The target is an 8-oxo-dGTP diphosphatase from Akkermansia, a type of enzyme that clears oxidized nucleotides. The site is a patch of largely hydrophobic strands, bordered by loops and a helix that carry arginines. The binder, a 70-residue miniprotein, meets it mainly through its third helix and the following loop.

Target sequence: MRRLPAGQSRRTPGQDRTHRLRRPGYGNPHHQPAYPGFSRTMNTLDVCCALIELPAARGPLLLGAKKKTGQSNGLLYEFPGGKVEPGENARHAVIREIREELGCPVFPVRMLTPVRHREPERIIRLIPFLCRLELCALPRPLEHENLGFFSRRTLEELPWAPADRLVLKEWLEEHR

Starting binder sequence: MADFLEISEEAYEKIKKDPELVEELRKAADENDIAKVQALLVMHYGDEIGLNDEKVPTLEDVKEFVKSVQ

Backbone model:
Amino acid sequence: MRRLPAGQSRRTPGQDRTHRLRRPGYGNPHHQPAYPGFSRTMNTLDVCCALIELPAARGPLLLGAKKKTGQSNGLLYEFPGGKVEPGENARHAVIREIREELGCPVFPVRMLTPVRHREPERIIRLIPFLCRLELCALPRPLEHENLGFFSRRTLEELPWAPADRLVLKEWLEEHR
Amino acid sequence: MADFLEISEEAYEKIKKDPELVEELRKAADENDIAKVQALLVMHYGDEIGLNDEKVPTLEDVKEFVKSVQ
């Protein structure tokens, strides 16, 4: 929990991982909060993500993105996305982030249930959108180790980042 | 045949005789884009091809398949 020097504001978050990455890892905070006094309230960071479906004969496939080695939650799978910027709604944020990270447009069709994941210095609120692709502009792994489309069975077995696993659970329940 | 796919011999031969798809598959494989290879196959032959539910494809598997249809 945050502790502040008396009478001094600290504006030295640890590392600036969330501000330098398009879809930052949301584990391993390096920020140093700065408050006068004592507070047990944690900041919440809004992060959007895209559940990108590919229609297939045995049911929809879902895109999983493997994070690069050395990033927060490296080698785990995530749904691609990133930080919602000030003054931006989450739907616009997910379209922007996917164009940046995958080089393609997506069409959010609905929001799934946001999930909260507690980190040492903040709470991540992951805001998921079910998305469709434009099939003439397929995704490219511009910022990830790789991308794959996976069936329901395989999705259950992948090593997901913690918050993303909670998002996946809702999708799996809807596609039983 | 490739472990990441469930594909009949008939579908495999159809792919080999589809030069536009083969070129797109080759480009995607050269870019190391597993998801694009999967999407191209599902889009064009998804009624005849399934993804293997028990395997996460490796880049090596994908490249071997793409080479085999050329």

All structures and binding effects here are computed, not measured. Each round mutates the best binder so far, called the incumbent, and is judged against it.

Round 1 combines Q38F and V56Y. In the binder's third helix, Gln38 rests against target Phe149 and hydrogen bonds to its backbone, while the binder's loop residue Val56 touches target Phe150. The variant is predicted to bind far worse, and no reliable bound arrangement emerges. Phenylalanine cannot supply glutamine's hydrogen bond, a plausible cost, though the larger tyrosine may also matter.

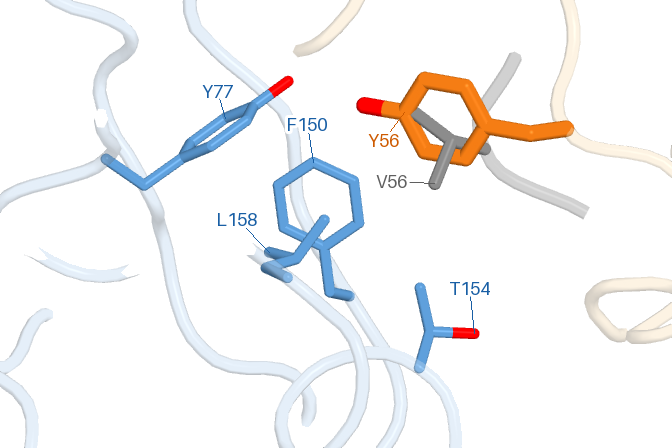
V56Y is laid onto the earlier design's pose, with the old side chain gray, the new one orange, and target residues including Phe150 and Thr154 blue. Each close-up shows one of several predicted models, with close polar atoms joined by dashes; some don't hold up in repeat predictions, and the text doesn't count them.

Round 2 makes A35Y and K36Y in the third helix. Binder Ala35 lies against target Leu147, Gly148 and Phe149, sharing a main-chain hydrogen bond with the leucine, and binder Lys36 touches target Leu138. With both tyrosines, we expect much looser binding. The binder cannot be placed with confidence, perhaps because so close an approach between backbones leaves no room for a ring.

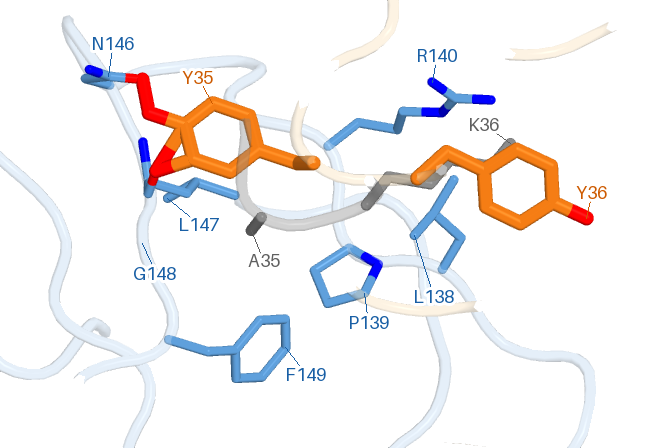
A35Y and K36Y are shown near target Leu138, Leu147, Gly148 and Phe149.

Round 3 tries D33P and L40F. Binder Asp33, in the loop before the third helix, touches target Pro141, and the helix's Leu40 meets target Leu138. Predicted engagement wanes sharply, leaving no dependable model of the complex. Proline may constrain the loop unfavorably, or phenylalanine may fit poorly.

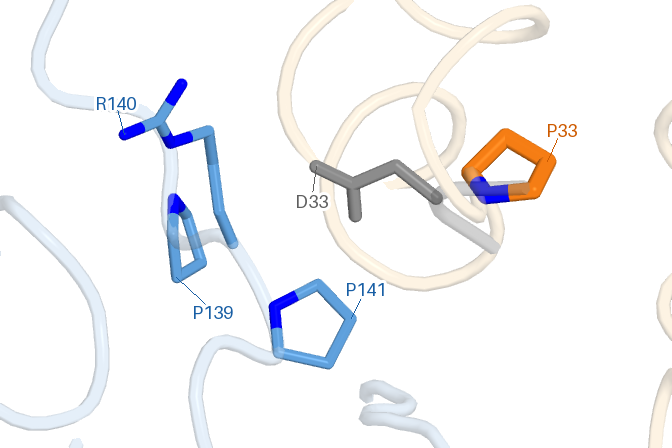
D33P is shown beside target Pro139, Arg140 and Pro141.

Round 4 pairs I34L with D53R. The binder's helical Ile34 only grazes target Leu147. Its loop residue Asp53 contacts target Arg153 and hydrogen bonds to target Ser151 and, through its backbone, Thr154. The variant is computed to bind far worse, with uncertain placement. A positive charge beside the target's arginine is a likely liability.

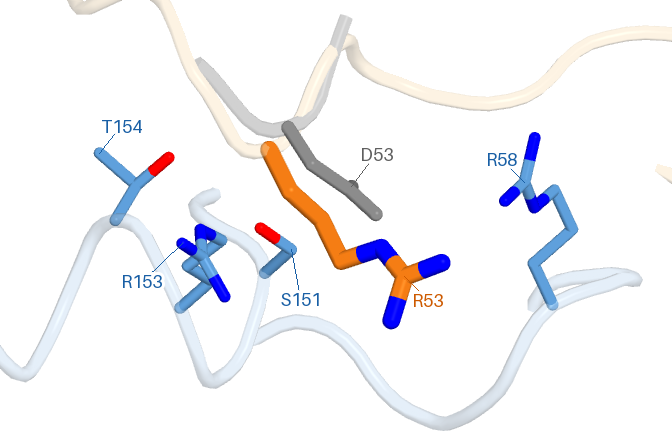
D53R is shown among target Arg58, Ser151, Arg153 and Thr154.

Round 5 introduces Q38M and E54R. Binder Gln38 bonds to the backbone of target Phe149, and the binder's loop residue Glu54 forms a salt bridge with target Arg153. If we make both mutations, modelled binding is much looser. No trustworthy contacts emerge, but losing the hydrogen bond and reversing the charge could each contribute.

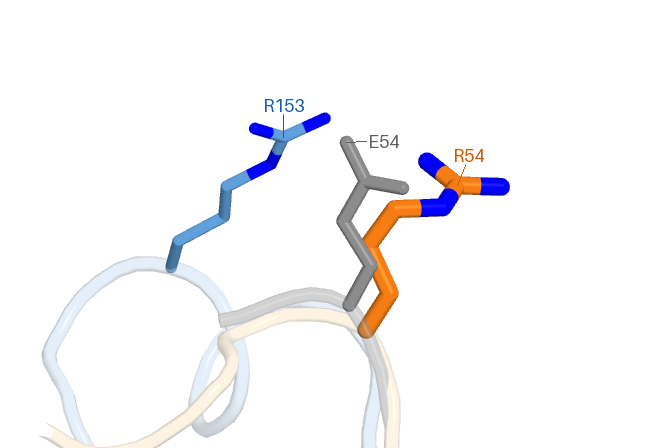
E54R is shown with target Arg153.

Round 6 tests A39M and E54K. Binder Ala39 nestles among target Leu54, Leu138 and Phe149, while binder Glu54 pairs with target Arg153. Computed engagement falls steeply, and the complex is poorly defined. Methionine may overfill a space suited to alanine, and lysine probably repels the arginine.

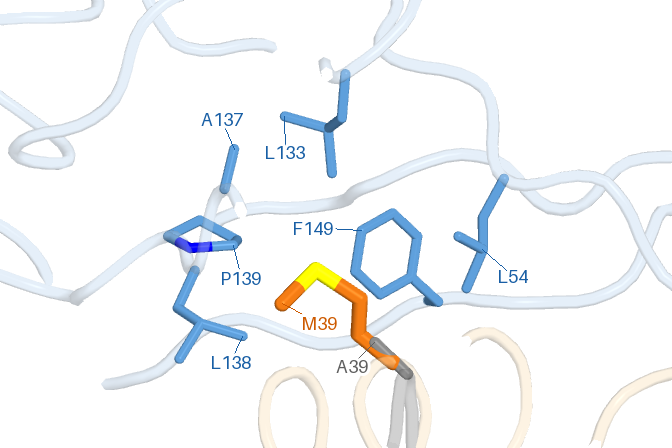
A39M is shown among target Leu54, Leu138 and Phe149.

Round 7 makes L40Y and M43V in the third helix. Binder Leu40 and Met43 both touch target Leu138, and the methionine also reaches target Leu135. The variant is predicted to bind far worse and finds no convincing position. Valine may be too short to cover these leucines, or tyrosine too bulky and polar.

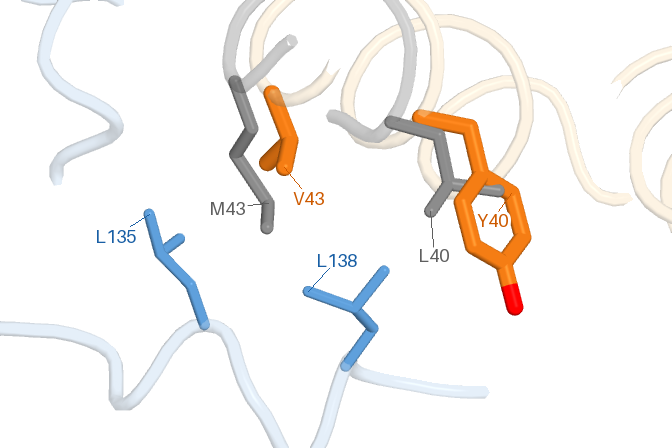
L40Y and M43V are shown with target Leu135 and Leu138.

Round 8 combines A35G and K36I, replacing the alanine against target Leu147 through Phe149 and the lysine against target Leu138. With this pair, we expect much looser binding. The bound geometry is uncertain, but both mutations could weaken the helix, since glycine is flexible and isoleucine branches close to the backbone.

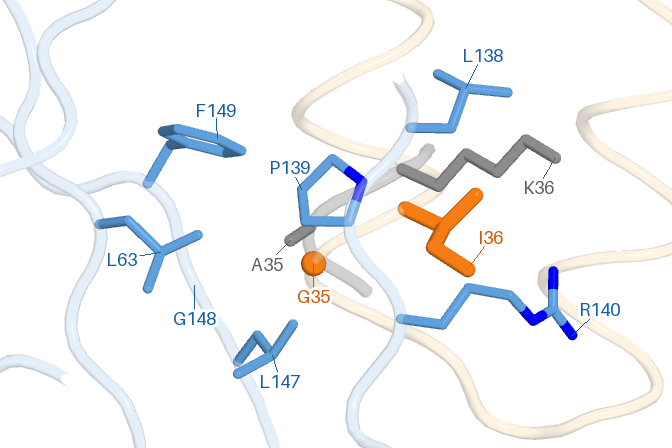
A35G and K36I are shown near target Leu138, Leu147 and Phe149.

Round 9 tries K36L and K55H. Binder Lys36 leans on target Leu138, whereas the binder's loop residue Lys55 just brushes target Thr154. Predicted engagement drops greatly, with no reliable placement, and the starting design remains the incumbent. These modest contacts do not explain so large a loss.

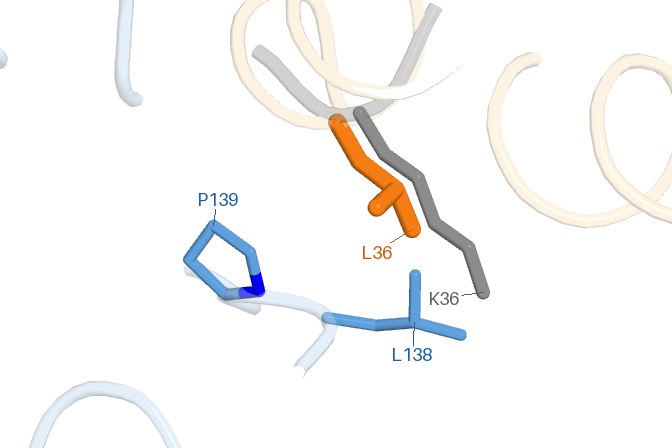
K36L is shown beside target Leu138 and Pro139.

Round 10 pairs V42I with D53E. The binder's helical Val42 touches target Leu54 and Ala56, and its Asp53 engages target Ser151, Arg153 and Thr154. The variant is predicted to bind better, and both mutations enter the incumbent. In this model, binder Ile42 touches target Ala56, binder Glu53 lies against target Ser151 and Arg153 without the earlier hydrogen bonds, and binder Ile34 gains contact with target Asn146. A longer acidic side chain may suit the nearby arginine, although neither mutation is tested alone.

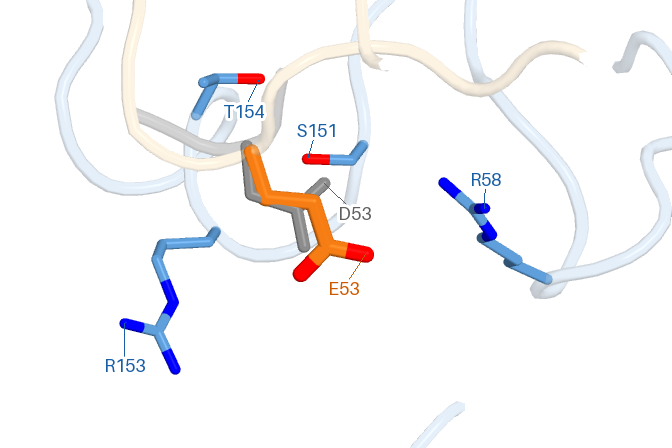
D53E is shown among target Arg58, Ser151, Arg153 and Thr154.

Round 11 introduces A39Y and E53Y. Binder Ala39 faces target Leu54, Leu138 and Phe149, and binder Glu53 meets target Ser151 and Arg153. If we add these rings, computed binding loosens greatly, and no credible complex results. As with methionine, crowding at binder position 39 is plausible, and losing the neighboring loop's negative charge may compound it.

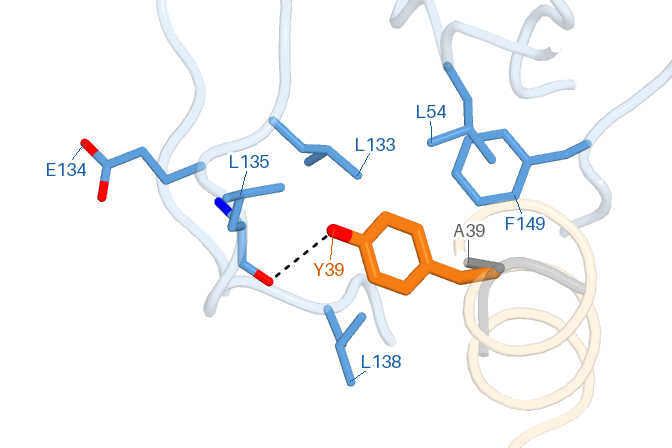
A39Y is shown among target Leu54, Leu135, Leu138 and Phe149.

Round 12 tests D33L and A35W. Binder Asp33 touches target Pro141, and binder Ala35 sits against the target strand at Leu147. Modelled engagement wanes severely, leaving the binder's position unresolved. Tyrosine, glycine and tryptophan at position 35 have each accompanied a loss, suggesting that alanine's size suits it, though each came with another mutation.

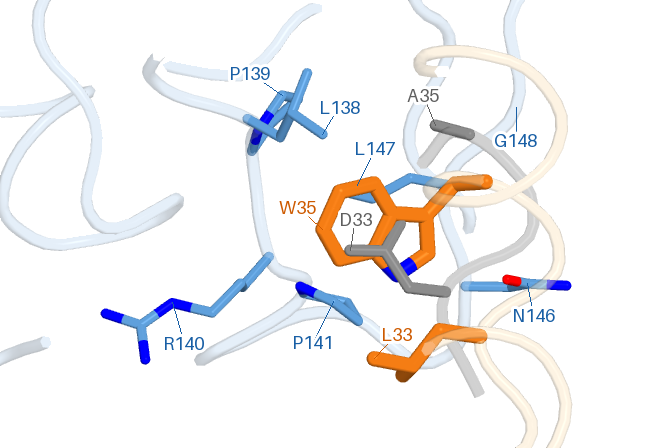
D33L and A35W are shown near target Pro141, Leu147 and Gly148.

Round 13 combines D33S and V69L. Binder Asp33 rests on target Pro141, while Val69, in the binder's fourth helix, has no lasting target contact. The variant is expected to bind better and becomes the incumbent. Binder Ser33 hydrogen bonds to the backbone of target Pro139, binder Glu31 reaches target Arg140, and binder Val56 shifts from target Thr154 to Phe150. The new hydrogen bond is an attractive explanation, but binder Leu69, still without a steady contact, could help indirectly.

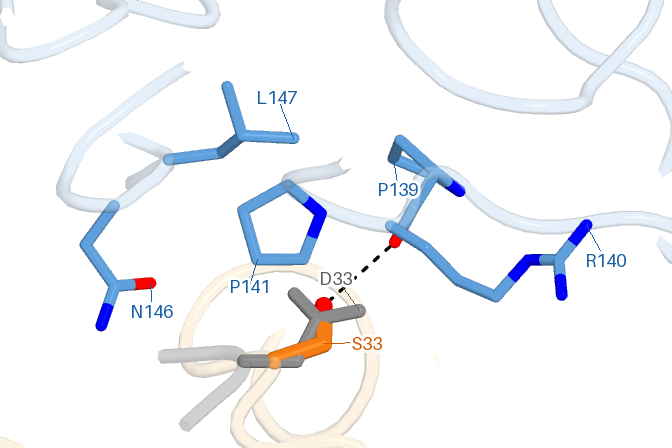
D33S is shown beside target Pro139, Arg140 and Pro141.

Round 14 makes K36A and L59V. Binder Lys36 touches target Leu138, and Leu59, in the binder's fourth helix, makes no consistent target contact. With these mutations, we see tighter predicted binding, so both are kept. Binder Ala36 still touches target Leu138, binder Val59 has no steady partner, and binder Glu31 gains a salt bridge with target Arg140. Alanine may help by favoring the helix and removing a positive charge without the bulk of tyrosine, isoleucine or leucine, though its effect is not isolated.

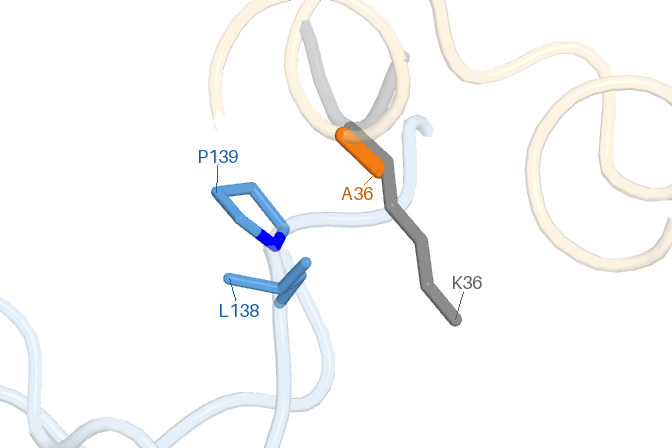
K36A is shown beside target Leu138 and Pro139.

Round 15 tries I42V and E53Y. In the incumbent, binder Ile42 touches target Leu54 and Ala56, while binder Glu53 meets target Ser151 and Arg153 and makes a backbone hydrogen bond to target Thr154. Predicted engagement wanes sharply, and the incumbent stands. Binder Val42 retains only target Leu54. Binder Tyr53 lies against target Ala56, Leu61 and Ser151, with a backbone bond to the serine, and binder Met43 gains target Cys136. However, the salt bridge from binder Glu6 to target Arg58 disappears, as do the contacts of binder Ile34 and Ala36. Because the starting design tolerates valine, tyrosine seems the likelier cause, perhaps by shifting the binder.

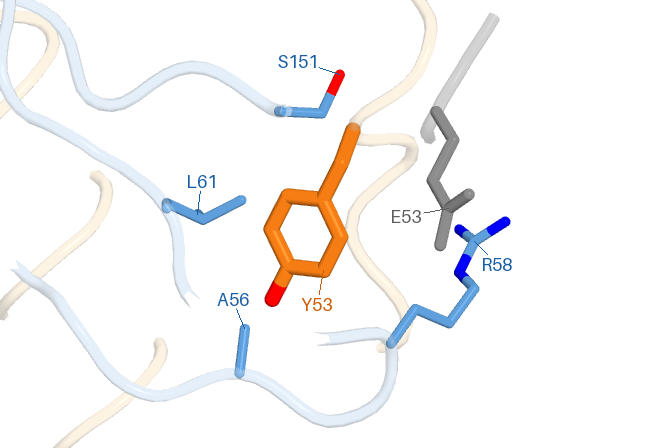
E53Y is shown near target Ala56, Arg58, Leu61 and Ser151, with the old binder laid onto the new pose.

The best design is that of round 14, carrying D33S, K36A, V42I, D53E, L59V and V69L. It is predicted to bind far better than the start, with a confidently modelled interface.

Final binder sequence: MADFLEISEEAYEKIKKDPELVEELRKAADENSIAAVQALLIMHYGDEIGLNEEKVPTVEDVKEFVKSLQ

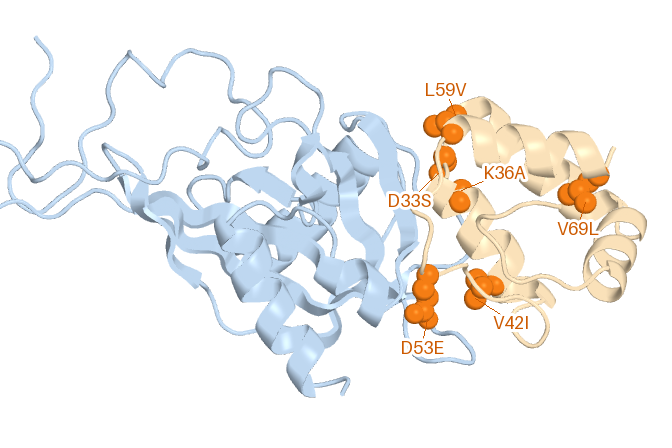
The final complex is shown with the target pale blue, the binder pale orange, and side chains that differ from the start as orange spheres.

The predictions favor a binder helix that lies close against the target strand from Leu147 to Phe149. On the binder, this means alanines at 35, 36 and 39, a glutamine at 38 to bond with the target backbone, and hydrophobic Leu40, Ile42 and Met43 to cover target Leu54, Ala56, Leu135 and Leu138. Binder Leu51 and Val56 extend that cover to target Leu61 and Phe150.

Around this core, the predictions favor a small hydrogen bond donor at binder position 33 and acids near the target's arginines: binder Glu6 for Arg58, Glu31 for Arg140, and Glu53 and Glu54 for Arg153. They disfavor bulky replacements along the helix's contact face, loss of the glutamine, positive charges at binder positions 53 and 54, and tyrosine at 53. Since all mutations come in pairs, each preference at a single position remains an inference.